# A Helical Minibinder Against a Bacterial Thioesterase

Let me begin with a phenylalanine. It sat on a strand of our target, a bacterial thioesterase, among valines and beside a helix rich in arginine. Against that surface lay helices 2 and 4 of a 92-residue minibinder. Every structure and binding outcome I will describe was predicted by computer, with nothing measured.

Here was the target: MKDTLAPGLKHSFAYKVPATKTVPHLYEESPELQAMPEVFATAFMIGLMEWTCVQLLAPHLDEGEGSVGVHVDVSHTAATPPGLTVTVEAECIEVRGPRAKFRLRAHDGVDEIGAGIHDRFIVAWNRFERGLAPKRDRSLDARPDKSFEEAPA

And here was the starting binder: MSELLEEIEEMLEEFSDDMSAYEAQLIVFFLMDDIEDASEEELEEVIELLREVYEYYKSKPGMGEAIAKVEALLEVLEYAYEKKRERRRRRQ

Predicted complex (target, then binder):
């Protein structure tokens, strides 16, 4: 990562909400979610916030680097129907080694719809892929478990 | 002694109490080049040491985060060790 990655960096990103980023589209297999109103889903708002941070980081990373999300603490404070444009404003507020912390705000042109904190970890993709190989090889040798795996003790 | 052991010591100093097991795993990935370049003998020595550390933590209450961090390191090291042994066996 470059020395230019520092607190105070800012980025703004505007995104028109399509119908496919509404609650019924979160998990197509979920009858419960499909029965809900067509409004911009909290999970897709968080995804848009992540994307905005990825854009902020891009000019400050070296070739072959990227980031993965490691923490989210965000409130969703108003509903947004599809067709409105959501603007996300991101500020880098802390850098500790490979970890960057962002302050996020989002509005839909009518209301503020979300705000909070997101942390990303800078990675080299070639190392990330090689480090993940043990877990990837286990998934090829085993069928998916239908119960959720607990965190290691 | 070994270069890998020194790098593991430095990595362990970066671990903190508020660090998640996922973040510890991501830090371990910084060592992938050194892990893959290490000899089978060097990997075996480090793995044995870390297994002793694992058993020490496992014998104490409240060490779940430390155990998870050591497990993340062992998973990567043991995988690299087995891949080196597989490549040597195929060349023989």
């Amino acid at each position: 990562m470059k020395d230019t990655l520092a607190p105070g960096l800012k980025h703004s990103f505007a995104y028109k909400v399509p119908a496919t980023k509404t609650v019924p589209h979160l998990y197509e297999e979920s009858p419960e979610l499909q029965a809900m109103p067509e409004v911009f889903a909290t999970a897709f708002m968080i995804g848009l916030m992540e994307w905005t941070c990825v854009q902020l980081l891009a000019p400050h990373l070296d070739e072959g680097e990227g980031s993965v999300g490691v923490h989210v603490d965000v409130s969703h404070t108003a509903a947004t129907p599809p067709g409105l444009t959501v603007t996300v404003e991101a500020e880098c507020i802390e850098v500790r080694g490979p970890r960057a912390k962002f302050r996020l705000r989002a509005h839909d042109g009518v209301d503020e719809i979300g705000a909070g904190i997101h942390d990303r970890f800078i990675v080299a993709w070639n190392r990330f892929e090689r480090g993940l190989a043990p877990k990837r090889d286990r998934s090829l040798d085993a069928r998916p478990d239908k119960s959720f795996e607990e965190a290691p003790a | 002694m070994s270069e890998l052991l020194e790098e593991i010591e430095e990595m362990l100093e970066e671990f903190s109490d508020d660090m998640s097991a996922y973040e510890a795993q991501l830090i371990v990935f910084f060592l992938m080049d050194d892990i893959e370049d290490a000899s089978e003998e060097e990997l075996e020595e480090v793995i044995e040491l870390l297994r002793e550390v694992y058993e020490y933590y496992k014998s104490k209450p409240g060490m779940g985060e430390a155990i998870a961090k050591v497990e993340a390191l062992l998973e990567v090291l043991e995988y690299a060790y087995e891949k080196k042994r597989e490549r040597r066996r195929r060349r023989q």

Each mutant was built on the best design so far and compared with it, and every swap was in the binder.

## Helix 2 and its surroundings

We began with p.Tyr22Ile/p.Phe29Asn. Tyr22 had rested on the target's Val70, and Phe29 on its Phe128 and Gly131. The predicted verdict: a severely impaired binder. No reliable pose emerged. Losing two aromatic rings probably stripped away nonpolar packing, though I could not apportion the blame.

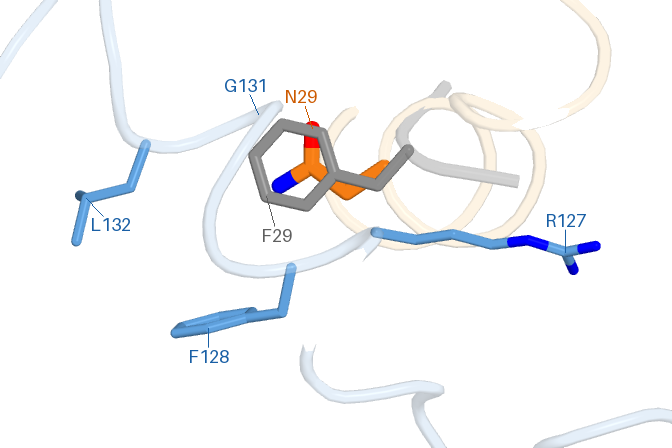
The p.Phe29Asn swap near target Arg127, Phe128, Gly131 and Leu132, with the old side chain gray, the new one orange and the target blue. Dashes in these pictures mark polar contacts in a single prediction; some don't hold up in repeat predictions, and the text doesn't count them.

Next came p.Ala66Tyr, at a helix 4 position with no steady hold on the target. Engineered into the best design so far, it roughly preserved predicted binding and was set aside. The tyrosine found no lasting partner either.

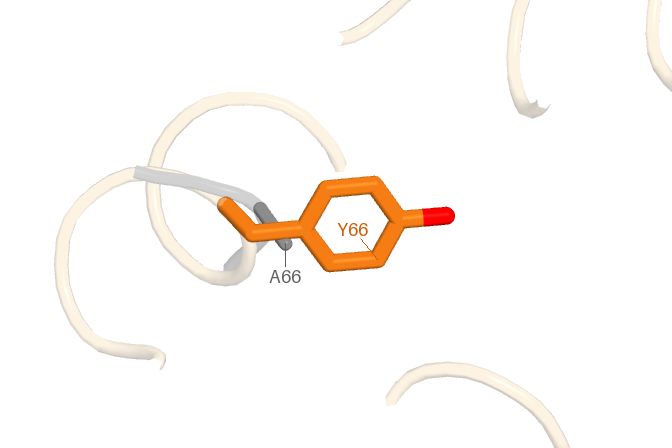
The p.Ala66Tyr swap, with no target residue near enough to draw.

In p.Glu36Arg/p.Ala68Val, the glutamate had formed a salt bridge with target Arg130, while Ala68, on helix 4, had no stable contact. If I had to sum up the prediction, it would be "far worse." The complex could not be placed with confidence. I suspected repulsion between the arginines, but the valine may also have contributed.

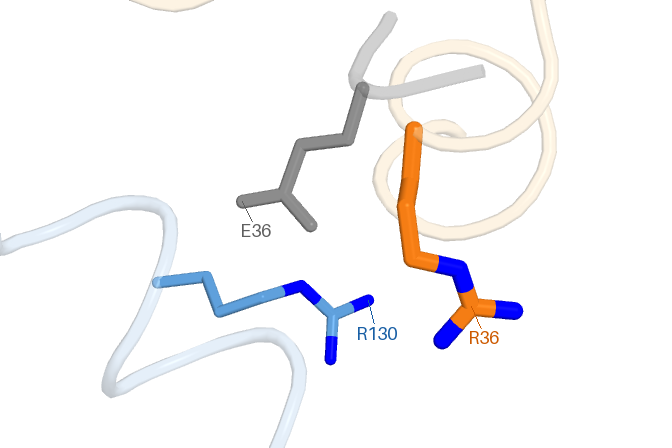
The p.Glu36Arg swap beside target Arg130.

Then p.Ile27Leu changed a residue lying against our opening phenylalanine, the target's Phe121. As a result, predicted affinity was gained, and this became the best design so far. Leucine touched the same ring, so the contacts alone offered no explanation. Perhaps its shape fitted better, or its greater liking for helices helped.

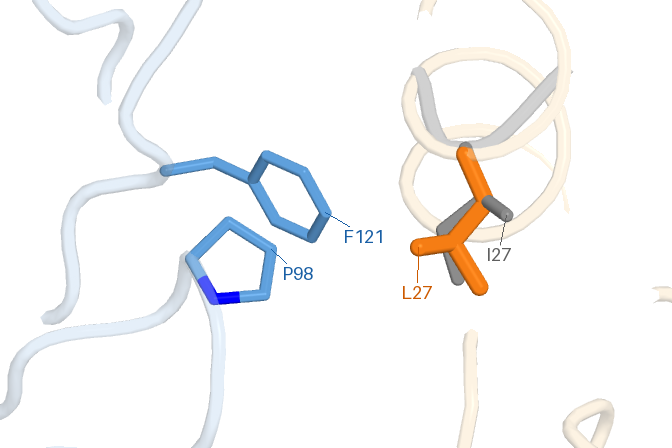
The p.Ile27Leu swap with target Pro98 and Phe121.

With p.Glu55Arg we reversed a charge on helix 3, where the glutamate had not engaged the target. Against the best design so far, the binder was predicted to be essentially unchanged, and the swap was dropped. Arginine, too, stayed clear, which presumably made the charge unimportant.

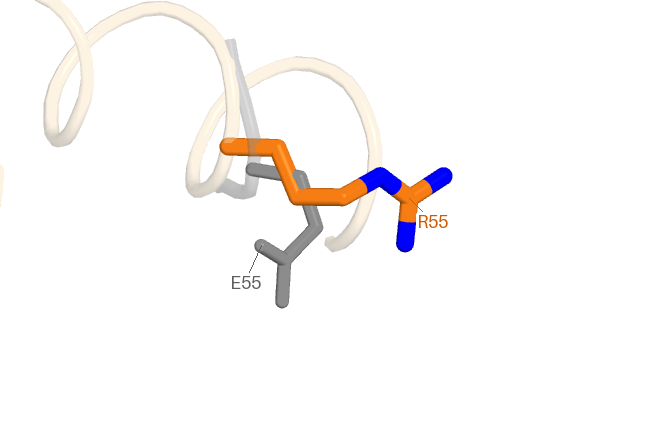
The p.Glu55Arg swap, with no target residue within drawing range.

## Along the target's helix

Consider p.Phe29Leu/p.Tyr79Lys. Phe29 had covered target Phe128 and Gly131; Tyr79, on helix 4, had lain along target Ala133, Pro134 and Asp137, hydrogen-bonding to the aspartate. Once these swaps were made, the binder was expected to grip far more loosely. Its position became uncertain. Glycine leaves a flat patch that suits a ring, as does proline's surface, so either loss could have mattered.

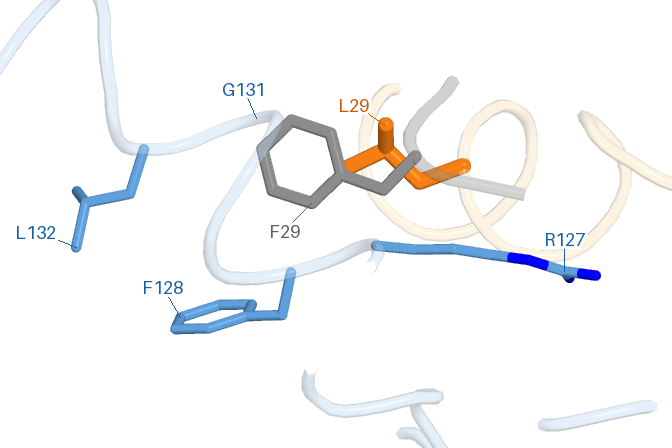
The p.Phe29Leu swap near target Arg127, Phe128, Gly131 and Leu132.

The mutant p.Glu75Asp/p.Tyr79Phe altered that same tyrosine along with Glu75, which had touched target Pro134 and paired with Arg138. The computed verdict: an impaired binder. The shorter aspartate only grazed Pro134 and lost the salt bridge, while phenylalanine kept the packing without the hydrogen bond. Either missing polar link might have accounted for the decline.

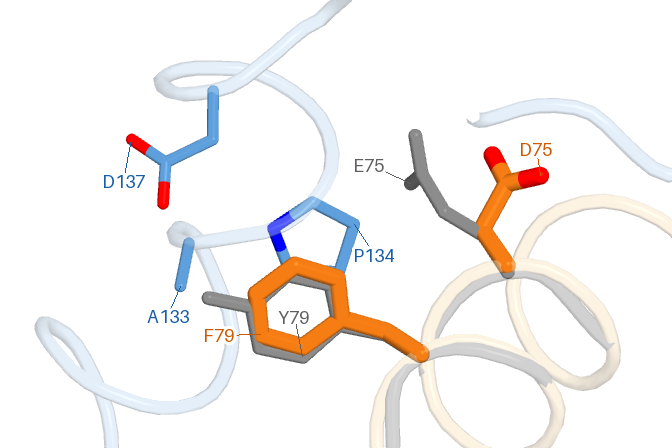
The p.Glu75Asp/p.Tyr79Phe swaps with target Ala133, Pro134 and Asp137, the old binder overlaid on the new pose.

## Around the target's strands and loop

Now take p.Phe30Ala/p.Arg51Tyr. By this stage Phe30 leaned on Pro98 in a target loop, and Arg51, on helix 3, had no steady partner across the interface. Engineered in together, the swaps tightened predicted binding, and both were carried forward alongside Leu27. Ala30 merely brushed target Arg127, and Tyr51 made no lasting contact. Removing a bulky ring may have let helix 2 settle, but neither swap was tested alone.

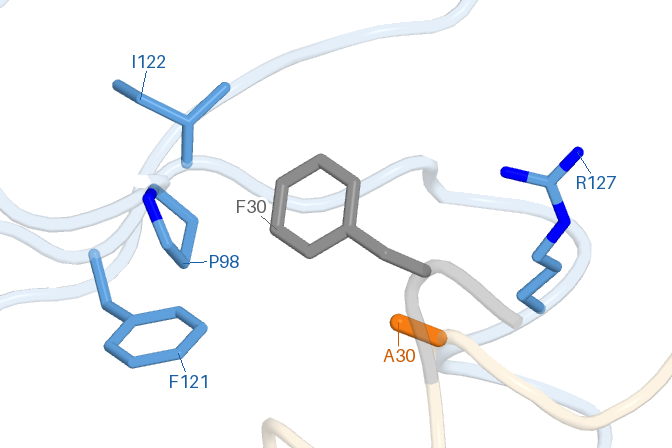
The p.Phe30Ala swap near target Pro98, Phe121, Ile122 and Arg127.

For p.Tyr22Phe/p.Glu23Lys, recall that Tyr22 sat on target Val70. Glu23 lay against target Val70, Arg99 and Phe121, salt-bridging the arginine. My summary of the prediction would be "much worse." No trustworthy arrangement was found. A lysine facing Arg99 seemed a likelier cause than a missing hydroxyl, though that remained an inference.

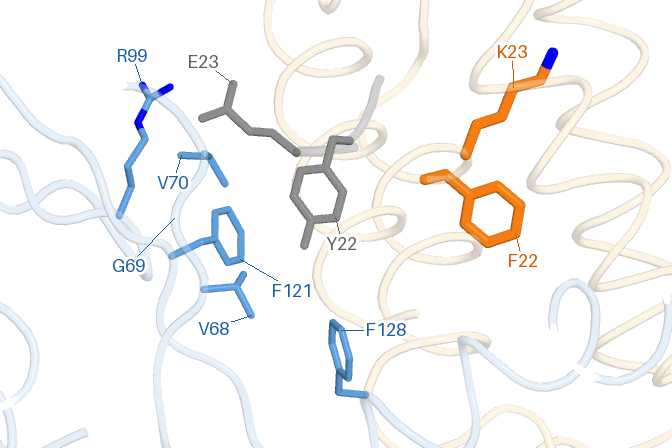
The p.Tyr22Phe/p.Glu23Lys mutant overlaid on the earlier pose, with target Val70, Arg99 and Phe121 among the residues drawn.

In p.Leu26Ile/p.Phe29Glu, Leu26 had nestled among target Val68, Phe121 and Phe128, with Phe29 nearby on Phe128 and Gly131. As a result of these swaps, a great deal of predicted affinity was lost. The model settled on no convincing pose. Altered branching or a charge on this nonpolar patch could have been responsible. Asparagine, leucine and glutamate at 29 had all fared badly, but always with a second swap.

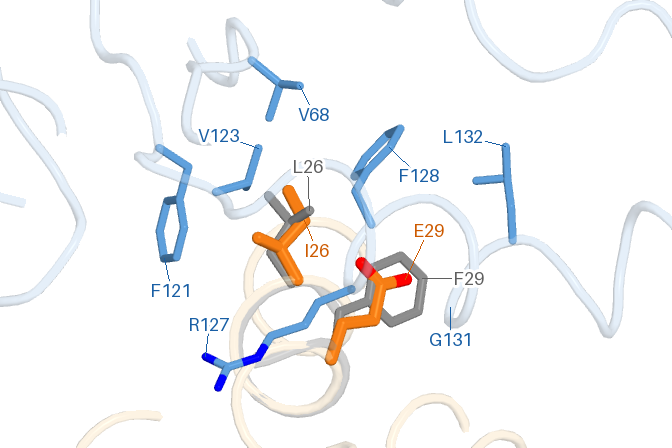
The p.Leu26Ile/p.Phe29Glu swaps facing target Val68, Phe121, Phe128 and Gly131.

## The binder's body and the charged rim

The pair p.Glu48Arg/p.Ile67Ala, on helices 3 and 4, replaced residues without stable target contacts. Against the best design so far, it was predicted to make a poorer binder. Neither newcomer engaged the target, although binder Tyr22 picked up target Val68. The contacts did not explain the loss; perhaps trimming Ile67 disturbed the binder's own packing.

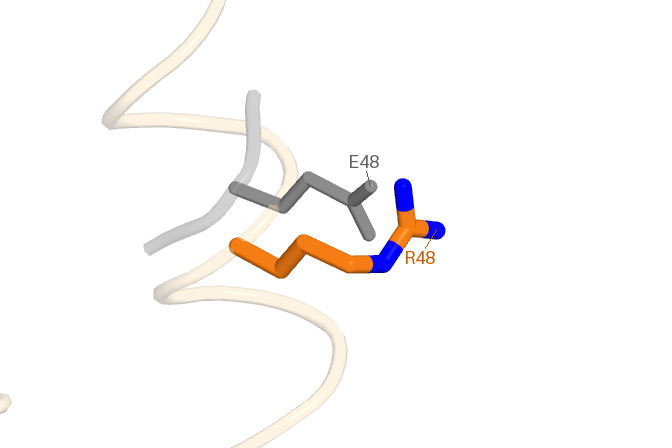
The p.Glu48Arg swap, with no target residue close enough to show.

Then came p.Lys60Asn/p.Glu75Tyr. Lys60, in a loop, had no regular target contact, whereas Glu75 met target Pro134 and Arg138. With both swaps made, the modelled grip was looser. Asn60 stayed unengaged, Tyr75 lay against both target residues and hydrogen-bonded to Arg138, and binder Tyr22 again reached target Val68. A neutral hydrogen bond may have been a poor substitute for a salt bridge.

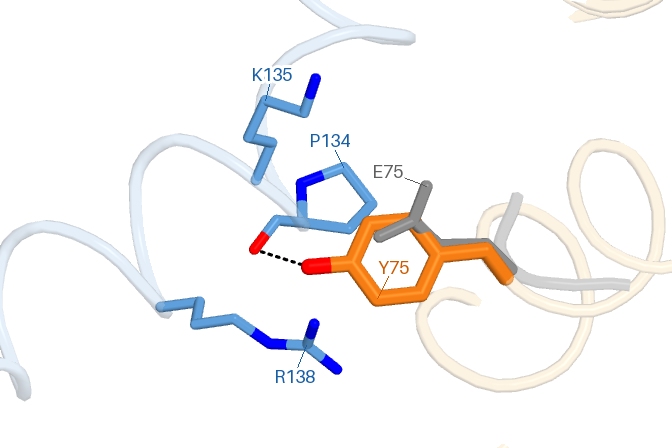
The p.Glu75Tyr swap with target Pro134, Lys135 and Arg138.

The mutant p.Glu23Phe/p.Asp33Glu changed two acids: Glu23 had paired with target Arg99, and Asp33 with target Arg127 and Arg130. The predicted verdict: a greatly impaired binder. There was no dependable pose to inspect. Like lysine earlier, phenylalanine removed the negative charge at 23, a plausible shared cause, though lengthening Asp33 might also have hurt.

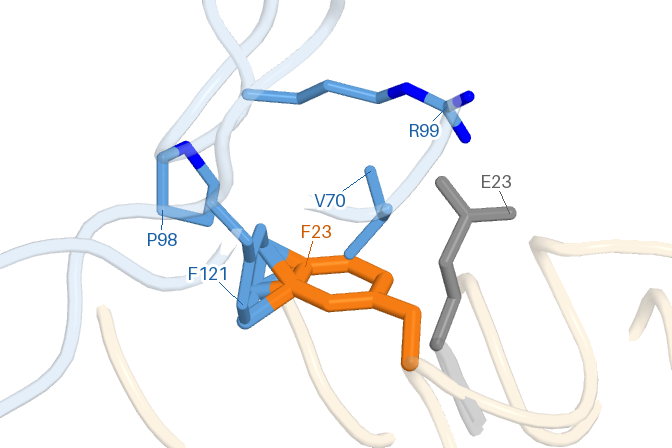
The p.Glu23Phe swap near target Val70, Pro98, Arg99 and Phe121.

We also saw p.Glu48Arg alone, replacing that unengaged helix 3 glutamate. Introduced into the best design so far, it left predicted binding about the same and was not kept. Arginine again made no steady contact. That pointed to p.Ile67Ala, alone or in combination, as the earlier pair's problem.

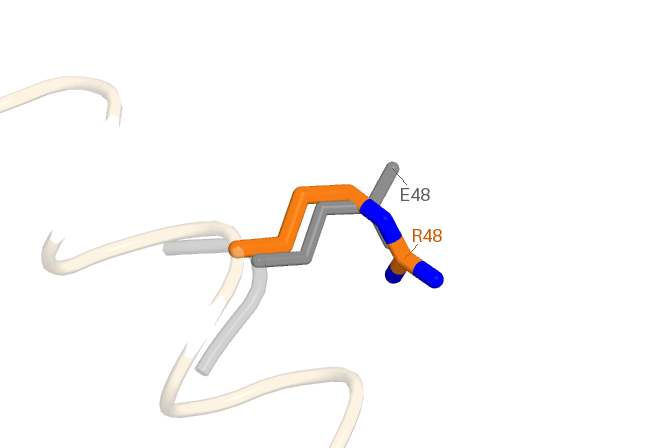
The lone p.Glu48Arg swap, with no target residue in drawing range.

Another single swap, p.Glu75Phe, replaced the acid that met target Pro134 and Arg138. In a word, the prediction was "worse." The ring spread over target Pro134, Lys135 and Arg138 but could form no salt bridge. Aspartate, tyrosine and phenylalanine had all lost that bridge, suggesting that the position needed both charge and reach.

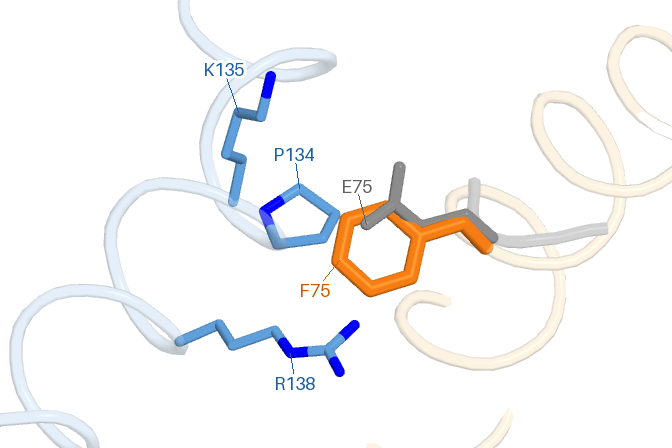
The p.Glu75Phe swap with target Pro134, Lys135 and Arg138.

## The whole interface

The best design overall carried p.Ile27Leu/p.Phe30Ala/p.Arg51Tyr. It was predicted to bind far better than the starting design, with a confidently modelled interface.

Its sequence was: MSELLEEIEEMLEEFSDDMSAYEAQLLVFALMDDIEDASEEELEEVIELLYEVYEYYKSKPGMGEAIAKVEALLEVLEYAYEKKRERRRRRQ

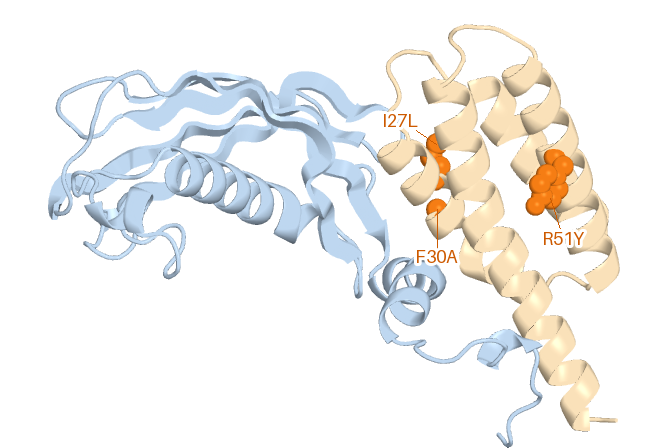
The final complex, with the target pale blue, the binder pale orange and the changed side chains as orange spheres.

So what did this target want? The predictions favored a nonpolar center on helix 2: Tyr22 on target Val70, leucines at 26 and 27 against target Phe121, and Phe29 over target Phe128 and Gly131. A small residue at 30 did well, at least alongside Tyr51.

Around that center, they favored acids facing the target's arginines: Glu23 for Arg99, Asp33 for Arg127 and Arg130, Glu36 for Arg130, and Glu75 for Arg138. Tyr79 supplied both a ring for target Pro134 and a hydroxyl for Asp137.

The changes to avoid were reversing or removing those charges, giving up the rings at 29 and 79, and probably shrinking Ile67. Most of those warnings came from paired swaps; the clearest single case was position 75, where broader packing did not make up for a lost salt bridge.